Side-chain swaps in a nanobody against a Flavobacterium TfoX domain

The site on this target, a TfoX N-terminal domain-containing protein from Flavobacterium, poses a problem of mixed chemistry. Its largely helical surface sets methionine, leucine and aromatic side chains among asparagines and charged residues, so a binder must cover nonpolar groups without stranding polar ones away from water. All structures and binding changes described here are computational predictions, not experimental observations.

Target sequence: MPYNELLSLRIEKILIEMNVDFKQKKMFGGNTFMVNDKMCFGIMQEEIMLRVMDEFYETLLEENHVKPMDFTKKIIKGFLFIEKEAFKTDNQLLRWINYGLDFSERGILKHKKKK

Starting nanobody: EVQLVESGGGVVQPGRSLRLSCAASGFDINLYYMHWVRQAPGKGLEWIGNINAVGVTYYNPSLKSLVTISRDDSTNTLYLQMNSLRAEDTAIYYCARSYGYVGSSEDALELLGYWGKGTLVTVSS

This is the structural model for those sequences.
Amino acid sequence: MPYNELLSLRIEKILIEMNVDFKQKKMFGGNTFMVNDKMCFGIMQEEIMLRVMDEFYETLLEENHVKPMDFTKKIIKGFLFIEKEAFKTDNQLLRWINYGLDFSERGILKHKKKK
Amino acid sequence: EVQLVESGGGVVQPGRSLRLSCAASGFDINLYYMHWVRQAPGKGLEWIGNINAVGVTYYNPSLKSLVTISRDDSTNTLYLQMNSLRAEDTAIYYCARSYGYVGSSEDALELLGYWGKGTLVTVSS
Repeated sequence: MPYNELLSLRIEKILIEMNVDFKQKKMFGGNTFMVNDKMCFGIMQEEIMLRVMDEFYETLLEENHVKPMDFTKKIIKGFLFIEKEAFKTDNQLLRWINYGLDFSERGILKHKKKK
Repeated sequence: EVQLVESGGGVVQPGRSLRLSCAASGFDINLYYMHWVRQAPGKGLEWIGNINAVGVTYYNPSLKSLVTISRDDSTNTLYLQMNSLRAEDTAIYYCARSYGYVGSSEDALELLGYWGKGTLVTVSS
């Protein structure tokens, strides 16, 4: 199994409870959650792949169990991998989800005129 | 078990500043959107602004230059700083919680699930 399906269900349930409109997309043997047409977070095996605003990237990278994304042998700034030790509780998981949701809100063209 | 308790209201002179507090219990304020809302006498509710779960603030455009929202995660306390107070700022001020919302002032009000009981601010010469 290329990603933990129970972790995927945990994330899905949190997003539904938050009334977040999302789509799921299978990528690279993992499962990604698309919000506002952006990949914000995903699951690869037992880890969370997380996209964050640049202002948080260096500070979050200093935390235990947070790693840079380097799929292509180059660091991709703004993307983090979060090891399972950093999201054992639902509050810990919600914290990471909130960073990805902030990216979905600020990293897109969310304009009042579109209404 | 969720409780929000506002404080810091009172009578102040026009032109002065005032800082309101909202003590939260039963949840961690850094996991939710936290909002300030006010209601002037005889008027409807007016959304002031919020702070999202990662610390980004959003304000009602008509109040943006007059207010600042902040929080202290270690004391689980939300703050509203108000500057250059006017008689029209006389209102009951509430704090409120939602999971998430970034929108216009009136639309935000429909998504707020938990409210404090409010603190009265009277701006009087």

Residues are numbered sequentially along each chain, not by an antibody scheme. Each mutant is made from, and compared with, the best design so far, called the template.

Where D28L, V56G and Y99F are made together, the binder's predicted affinity falls. In the template, binder Val56 in CDR2 rests against target Arg106, while binder Asp28 in CDR1 grazes target Asn91 and binder Tyr99 in CDR3 grazes target Glu17 and Met18. The mutant has no reliable pose. Glycine cannot replace the valine's packing, but the loss cannot be assigned to any one swap, and none is kept.

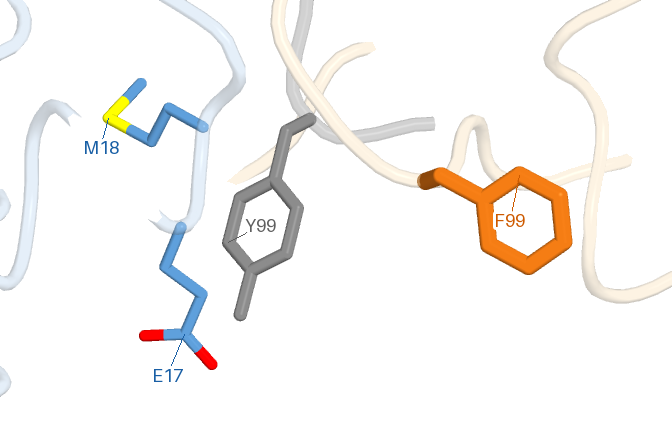
Y99F overlaid on the template's pose near target Glu17 and Met18, with the old side chain gray, the new one orange and target residues blue. Dashes in these pictures mark polar contacts in a single prediction; a bond that most other predictions lack is treated as absent in the text.

All told, the L31K mutant is predicted to bind far more weakly, and it is dropped. Binder Leu31 in CDR1 lies against target Asn91, Leu94 and Arg95 and makes a backbone hydrogen bond to target Asn98. With lysine, no dependable arrangement emerges. A flexible, charged chain probably substitutes poorly for leucine's close nonpolar fit against this helix.

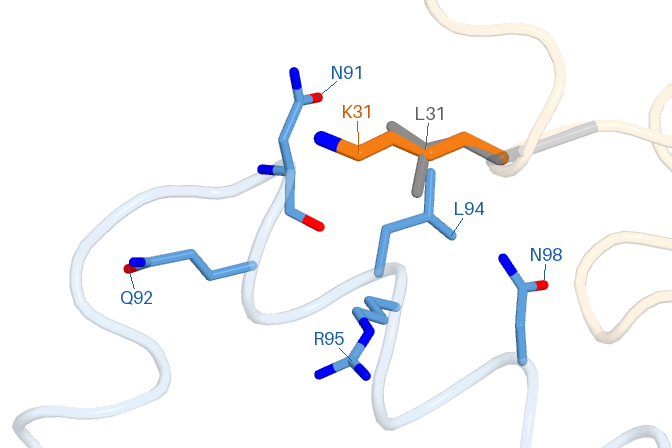
L31K overlaid on the template's pose, with target Asn91, Leu94, Arg95 and Asn98.

In this model, Y58E appears to leave the binder worse at binding, so the template stands. Binder Tyr58 in CDR2 only brushes target Asp102, Glu105 and Arg106. The glutamate's placement is uncertain, but repulsion from the nearby target carboxylates is a plausible cause.

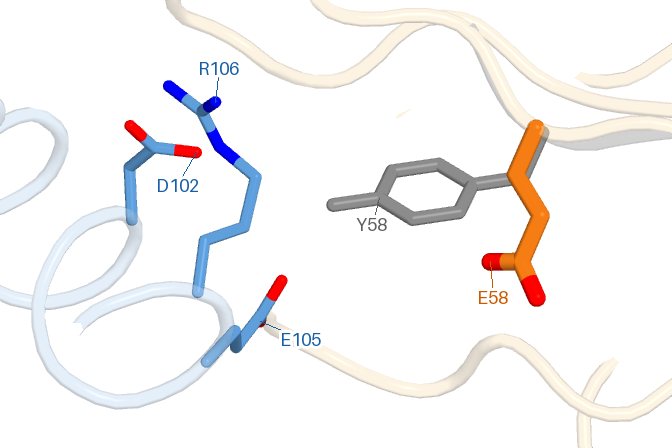
Y58E beside target Asp102, Glu105 and Arg106.

Where E110G is made, computed affinity is essentially preserved. Neither glutamate nor glycine at this CDR3 position holds a lasting contact with the target. Binder Tyr32 gains packing against target Leu94 without evident benefit, and the swap is not kept.

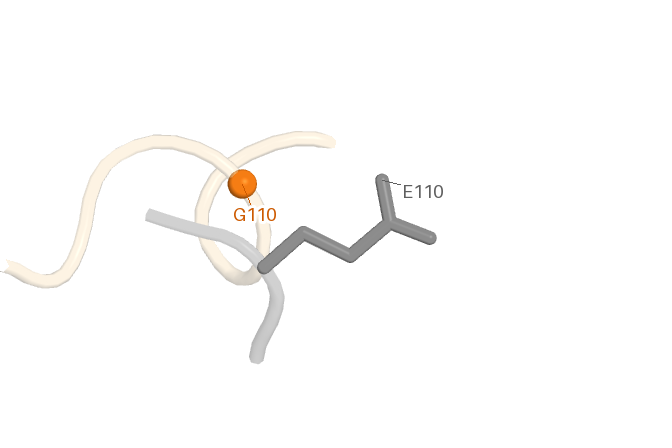
E110G, with no target residue near enough to draw.

All told, the A108P mutant is expected to bind more strongly, and it becomes the template. Neither residue at this CDR3 position steadily touches the target, but binder Tyr101 gains packing against target Met18 and a hydrogen bond to target Ser104. Proline restricts the backbone and may favor a loop shape that presents this tyrosine to the site.

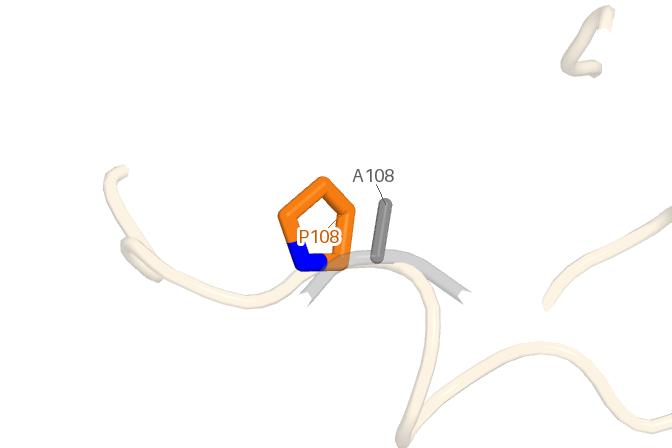
A108P, with no target residue near enough to draw.

In this model, L31K on the Pro108 template appears to leave the binder far worse at binding. Leucine still lies against target Asn91, Leu94 and Arg95, and the lysine mutant again cannot be placed reliably. The change in CDR3 apparently does not make up for disturbing CDR1, and leucine stays.

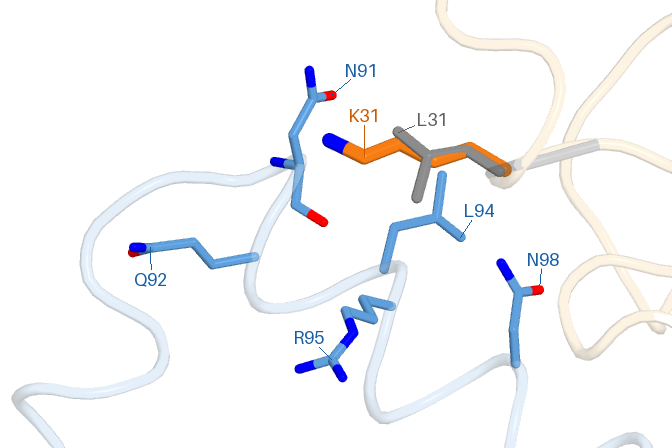
L31K overlaid on the Pro108 template's pose, with target Asn91, Leu94, Arg95 and Asn98.

Where L31N, N52F and Y58A are combined, predicted affinity drops sharply, and the set is discarded. The swaps replace the leucine beside target Leu94, remove the CDR2 amide that hydrogen bonds to target Asp102, and trim a peripheral tyrosine. No trustworthy pose results, and their separate effects cannot be read from this mutant.

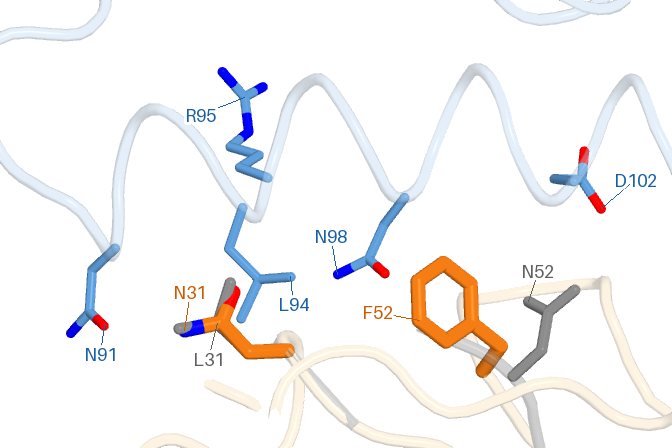
L31N and N52F overlaid on the template's pose, with target Asn91, Leu94, Arg95, Asn98 and Asp102.

All told, the mutant carrying L31I, Y101F and S104E is modelled as binding far more weakly and is not kept. Binder Tyr101 makes a main-chain hydrogen bond with the backbone of target Met18, nestles against target Met18, Val20 and Leu101, and hydrogen bonds to target Asn36, Ser104 and Glu105. Phenylalanine lacks its hydroxyl, isoleucine branches differently from leucine, and glutamate adds negative charge where binder Ser104 skims target Glu105. Any of these could contribute, and the mutant's own contacts are unresolved.

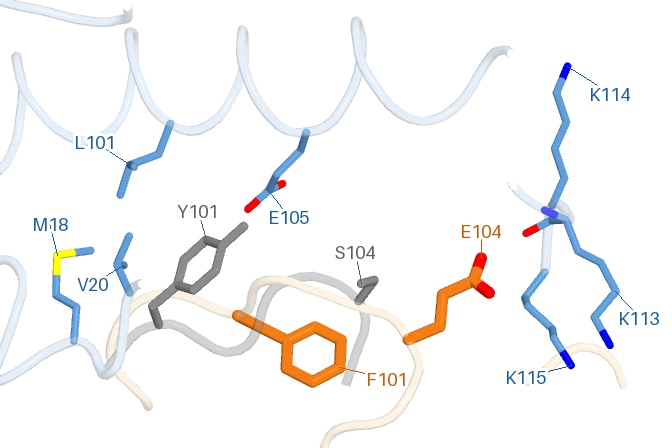
Y101F and S104E, with target residues including Met18, Val20, Leu101 and Glu105.

In this model, D28Y, N52Y and Y101N together appear to weaken binding greatly, leaving the template unchanged. Large rings replace the binder's small polar groups near target Asn91 and Asp102, while asparagine is probably too short to reproduce the packing and hydrogen bonding of binder Tyr101. The pose is uncertain, and no single swap can be blamed.

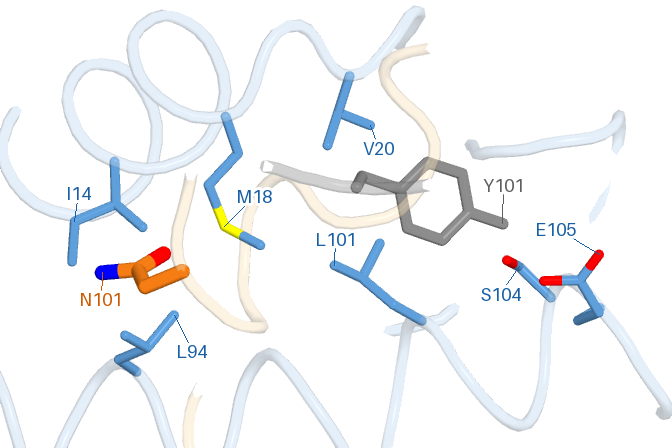
Y101N overlaid on the template's pose, with target Met18, Val20, Leu101, Ser104 and Glu105.

Where N52Y is made alone, computed affinity declines, and the swap is set aside. Binder Asn52 hydrogen bonds to target Asp102, whereas the tyrosine mutant finds no convincing pose. Losing that bond may matter, or a rigid ring may simply fit poorly against the helix.

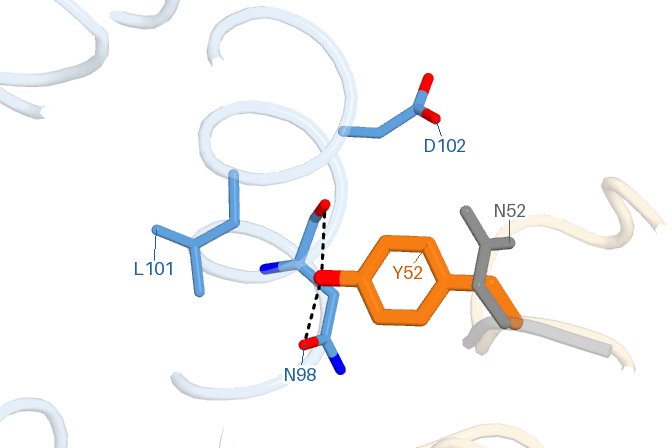
N52Y near target Asn98, Leu101 and Asp102.

All told, the L31N mutant is predicted to bind far more weakly, so leucine is retained. Asparagine is close to leucine in size but polar, and the fit against target Asn91, Leu94 and Arg95 gives way to an undetermined pose. This suggests that the position needs nonpolar surface, and the swap could by itself account for the earlier loss alongside N52F and Y58A.

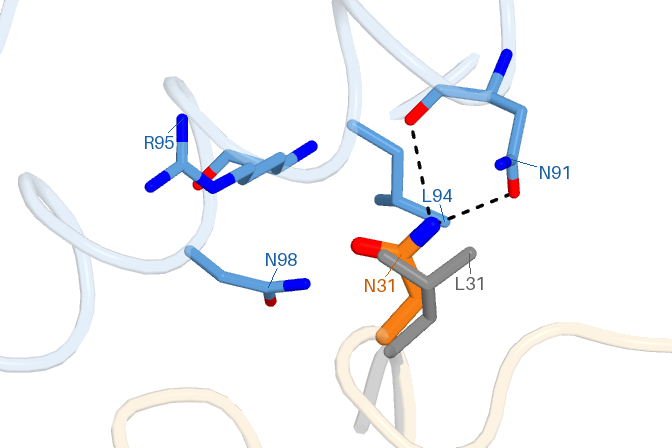
L31N beside target Asn91, Leu94, Arg95 and Asn98.

In this model, Y58K appears to leave the binder no better or worse, and it is not adopted. The tyrosine's light contact with target Asp102, Glu105 and Arg106 disappears, and lysine forms nothing lasting. The ring thus seems dispensable, which supports charge as the reason glutamate fares worse here.

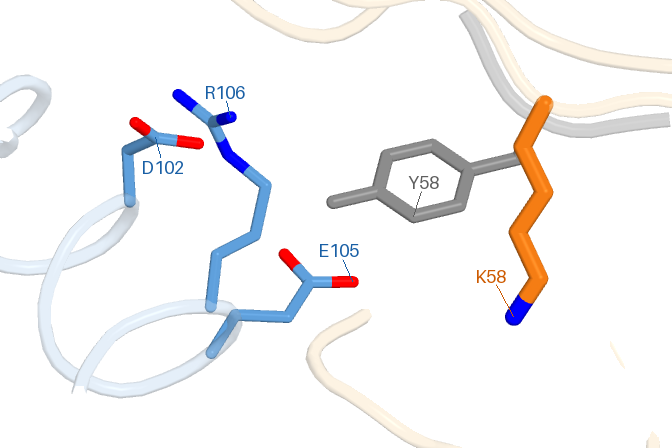
Y58K beside target Asp102, Glu105 and Arg106.

Where G100M is made, predicted affinity falls steeply, and glycine stays. Binder Gly100 only grazes target Met18, and the methionine mutant has no reliable placement. There may be no room for a side chain, or CDR3 may need glycine's backbone freedom to position the neighboring Tyr101.

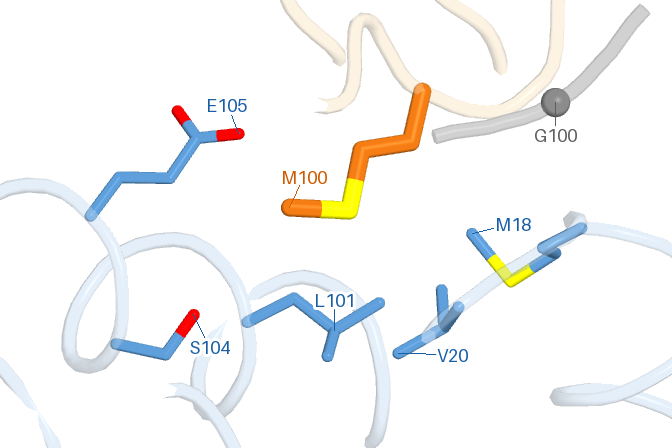
G100M with target Met18, Val20, Leu101, Ser104 and Glu105.

All told, the V56Y mutant is expected to bind about as well as the template and does not replace it. Tyrosine leans on target Arg106 as valine does, so this position seems to have room to spare. Target Glu105 gains packing from binder Tyr33 and a hydrogen bond from binder Asn52, but these bring no net advantage.

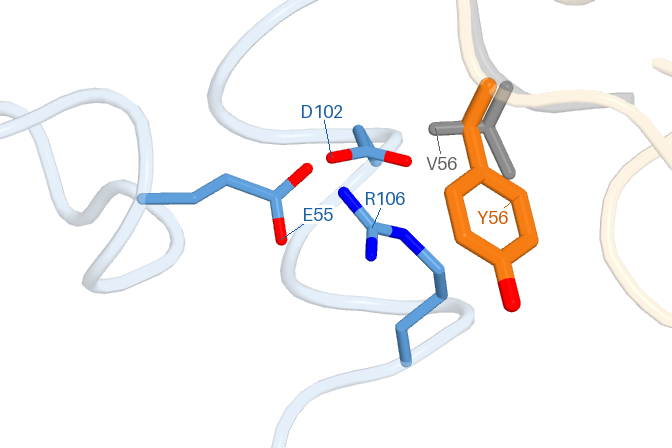
V56Y near target Glu55, Asp102 and Arg106.

In this model, N52R, G103R and L111K together appear to leave the binder better at binding, and all three enter the template. Binder Arg52 gives up the hydrogen bond to target Asp102 and merely brushes target Glu105, so that bond is not indispensable. Binder Arg103 hydrogen bonds to target Asn36, where glycine only skimmed target Glu105, and binder position 111 has no stable contact before or after.

Elsewhere, binder Tyr32 settles against target Leu94 and binder Ser104 hydrogen bonds to target Glu105, while packing is lost between binder Val56 and target Arg106 and between binder Tyr101 and target Met18. Added positive charge may suit the site's acidic residues, but no swap can be credited individually.

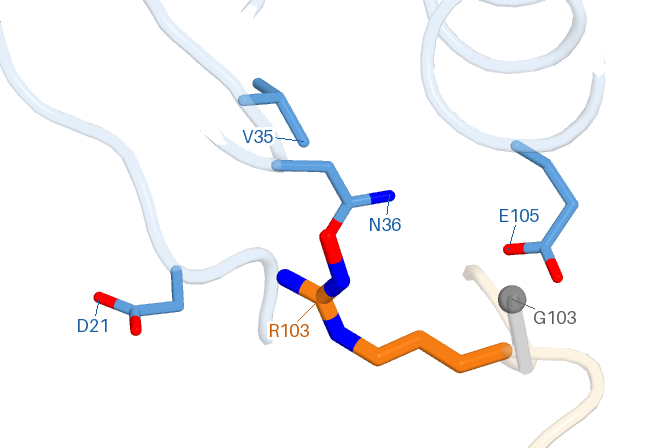
G103R with target Asp21, Val35, Asn36 and Glu105.

Where L31F is made, modelled affinity drops sharply, and the template is retained. Phenylalanine is nonpolar, yet no dependable pose replaces leucine's fit against target Asn91, Leu94 and Arg95. Taken with the lysine and asparagine mutants, this implies that shape and size matter as well as hydrophobicity.

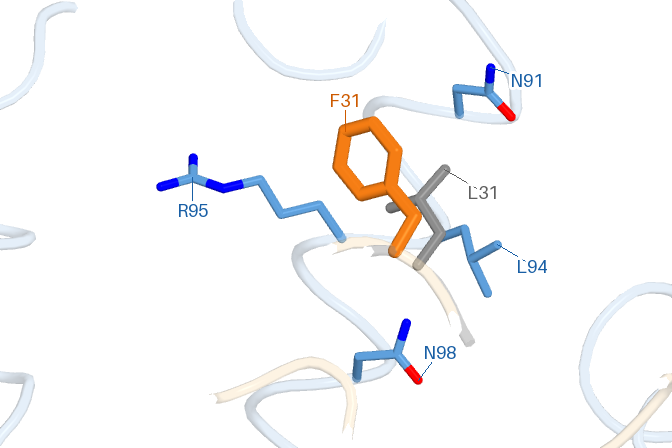
L31F beside target Asn91, Leu94, Arg95 and Asn98.

All told, the Y99T mutant is predicted to bind more strongly and becomes the template. Binder Tyr99 lightly touches target Glu17 and Asn19, and threonine keeps only the faint contact with Glu17, which does not explain the gain. Binder Tyr32 now also rests on target Met18, perhaps because the smaller residue makes room.

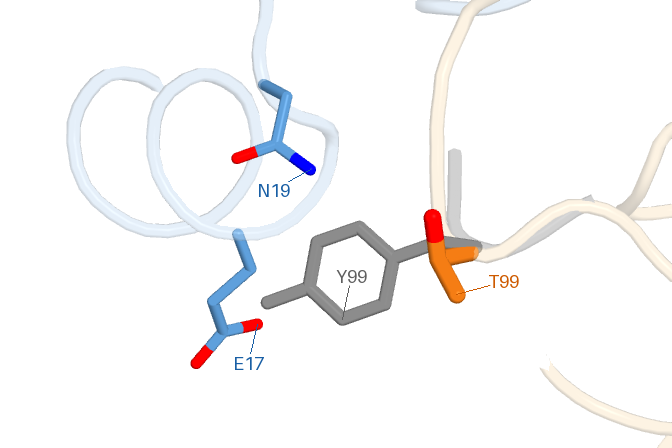
Y99T near target Glu17 and Asn19.

The best design overall carries N52R, Y99T, G103R, A108P and L111K. It is predicted to bind far better than the starting nanobody, with moderate confidence in the modelled interface.

Final sequence: EVQLVESGGGVVQPGRSLRLSCAASGFDINLYYMHWVRQAPGKGLEWIGNIRAVGVTYYNPSLKSLVTISRDDSTNTLYLQMNSLRAEDTAIYYCARSTGYVRSSEDPLEKLGYWGKGTLVTVSS

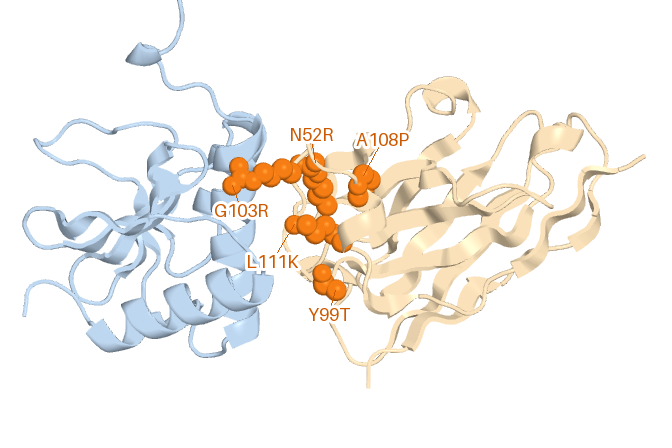
The final complex, with the target pale blue, the binder pale orange and side chains that differ from the start as orange spheres.

The predictions favor compact nonpolar side chains along the target helix running from Asn91 to Asp102. Binder Leu31 fits against target Asn91, Leu94 and Arg95, binder Ala53 meets target Asn98, and binder Val54 covers target Phe56, Asn98, Tyr99 and Asp102. Aromatic residues extend the interface, with binder Tyr32 spanning target Met18 and Leu94, and binder Tyr101 resting on target Val20 and Leu101 while hydrogen bonding to the target's Met18 backbone, Ser104 and Glu105. Binder Arg103 and Ser104 supply polar partners for target Asn36 and Glu105. Several of these roles rest on modelled contacts without an isolated swap to test them.

Within the binder's CDR3, the predictions also favor threonine at 99, glycine at 100 and proline at 108, although these touch the target little or not at all. They disfavor charged, polar or aromatic replacements for binder Leu31, a bulky residue at 100, an aromatic ring at 52 and negative charge at 58. Binder Tyr101 is likewise best preserved, though its replacements are tested only in combination with other swaps.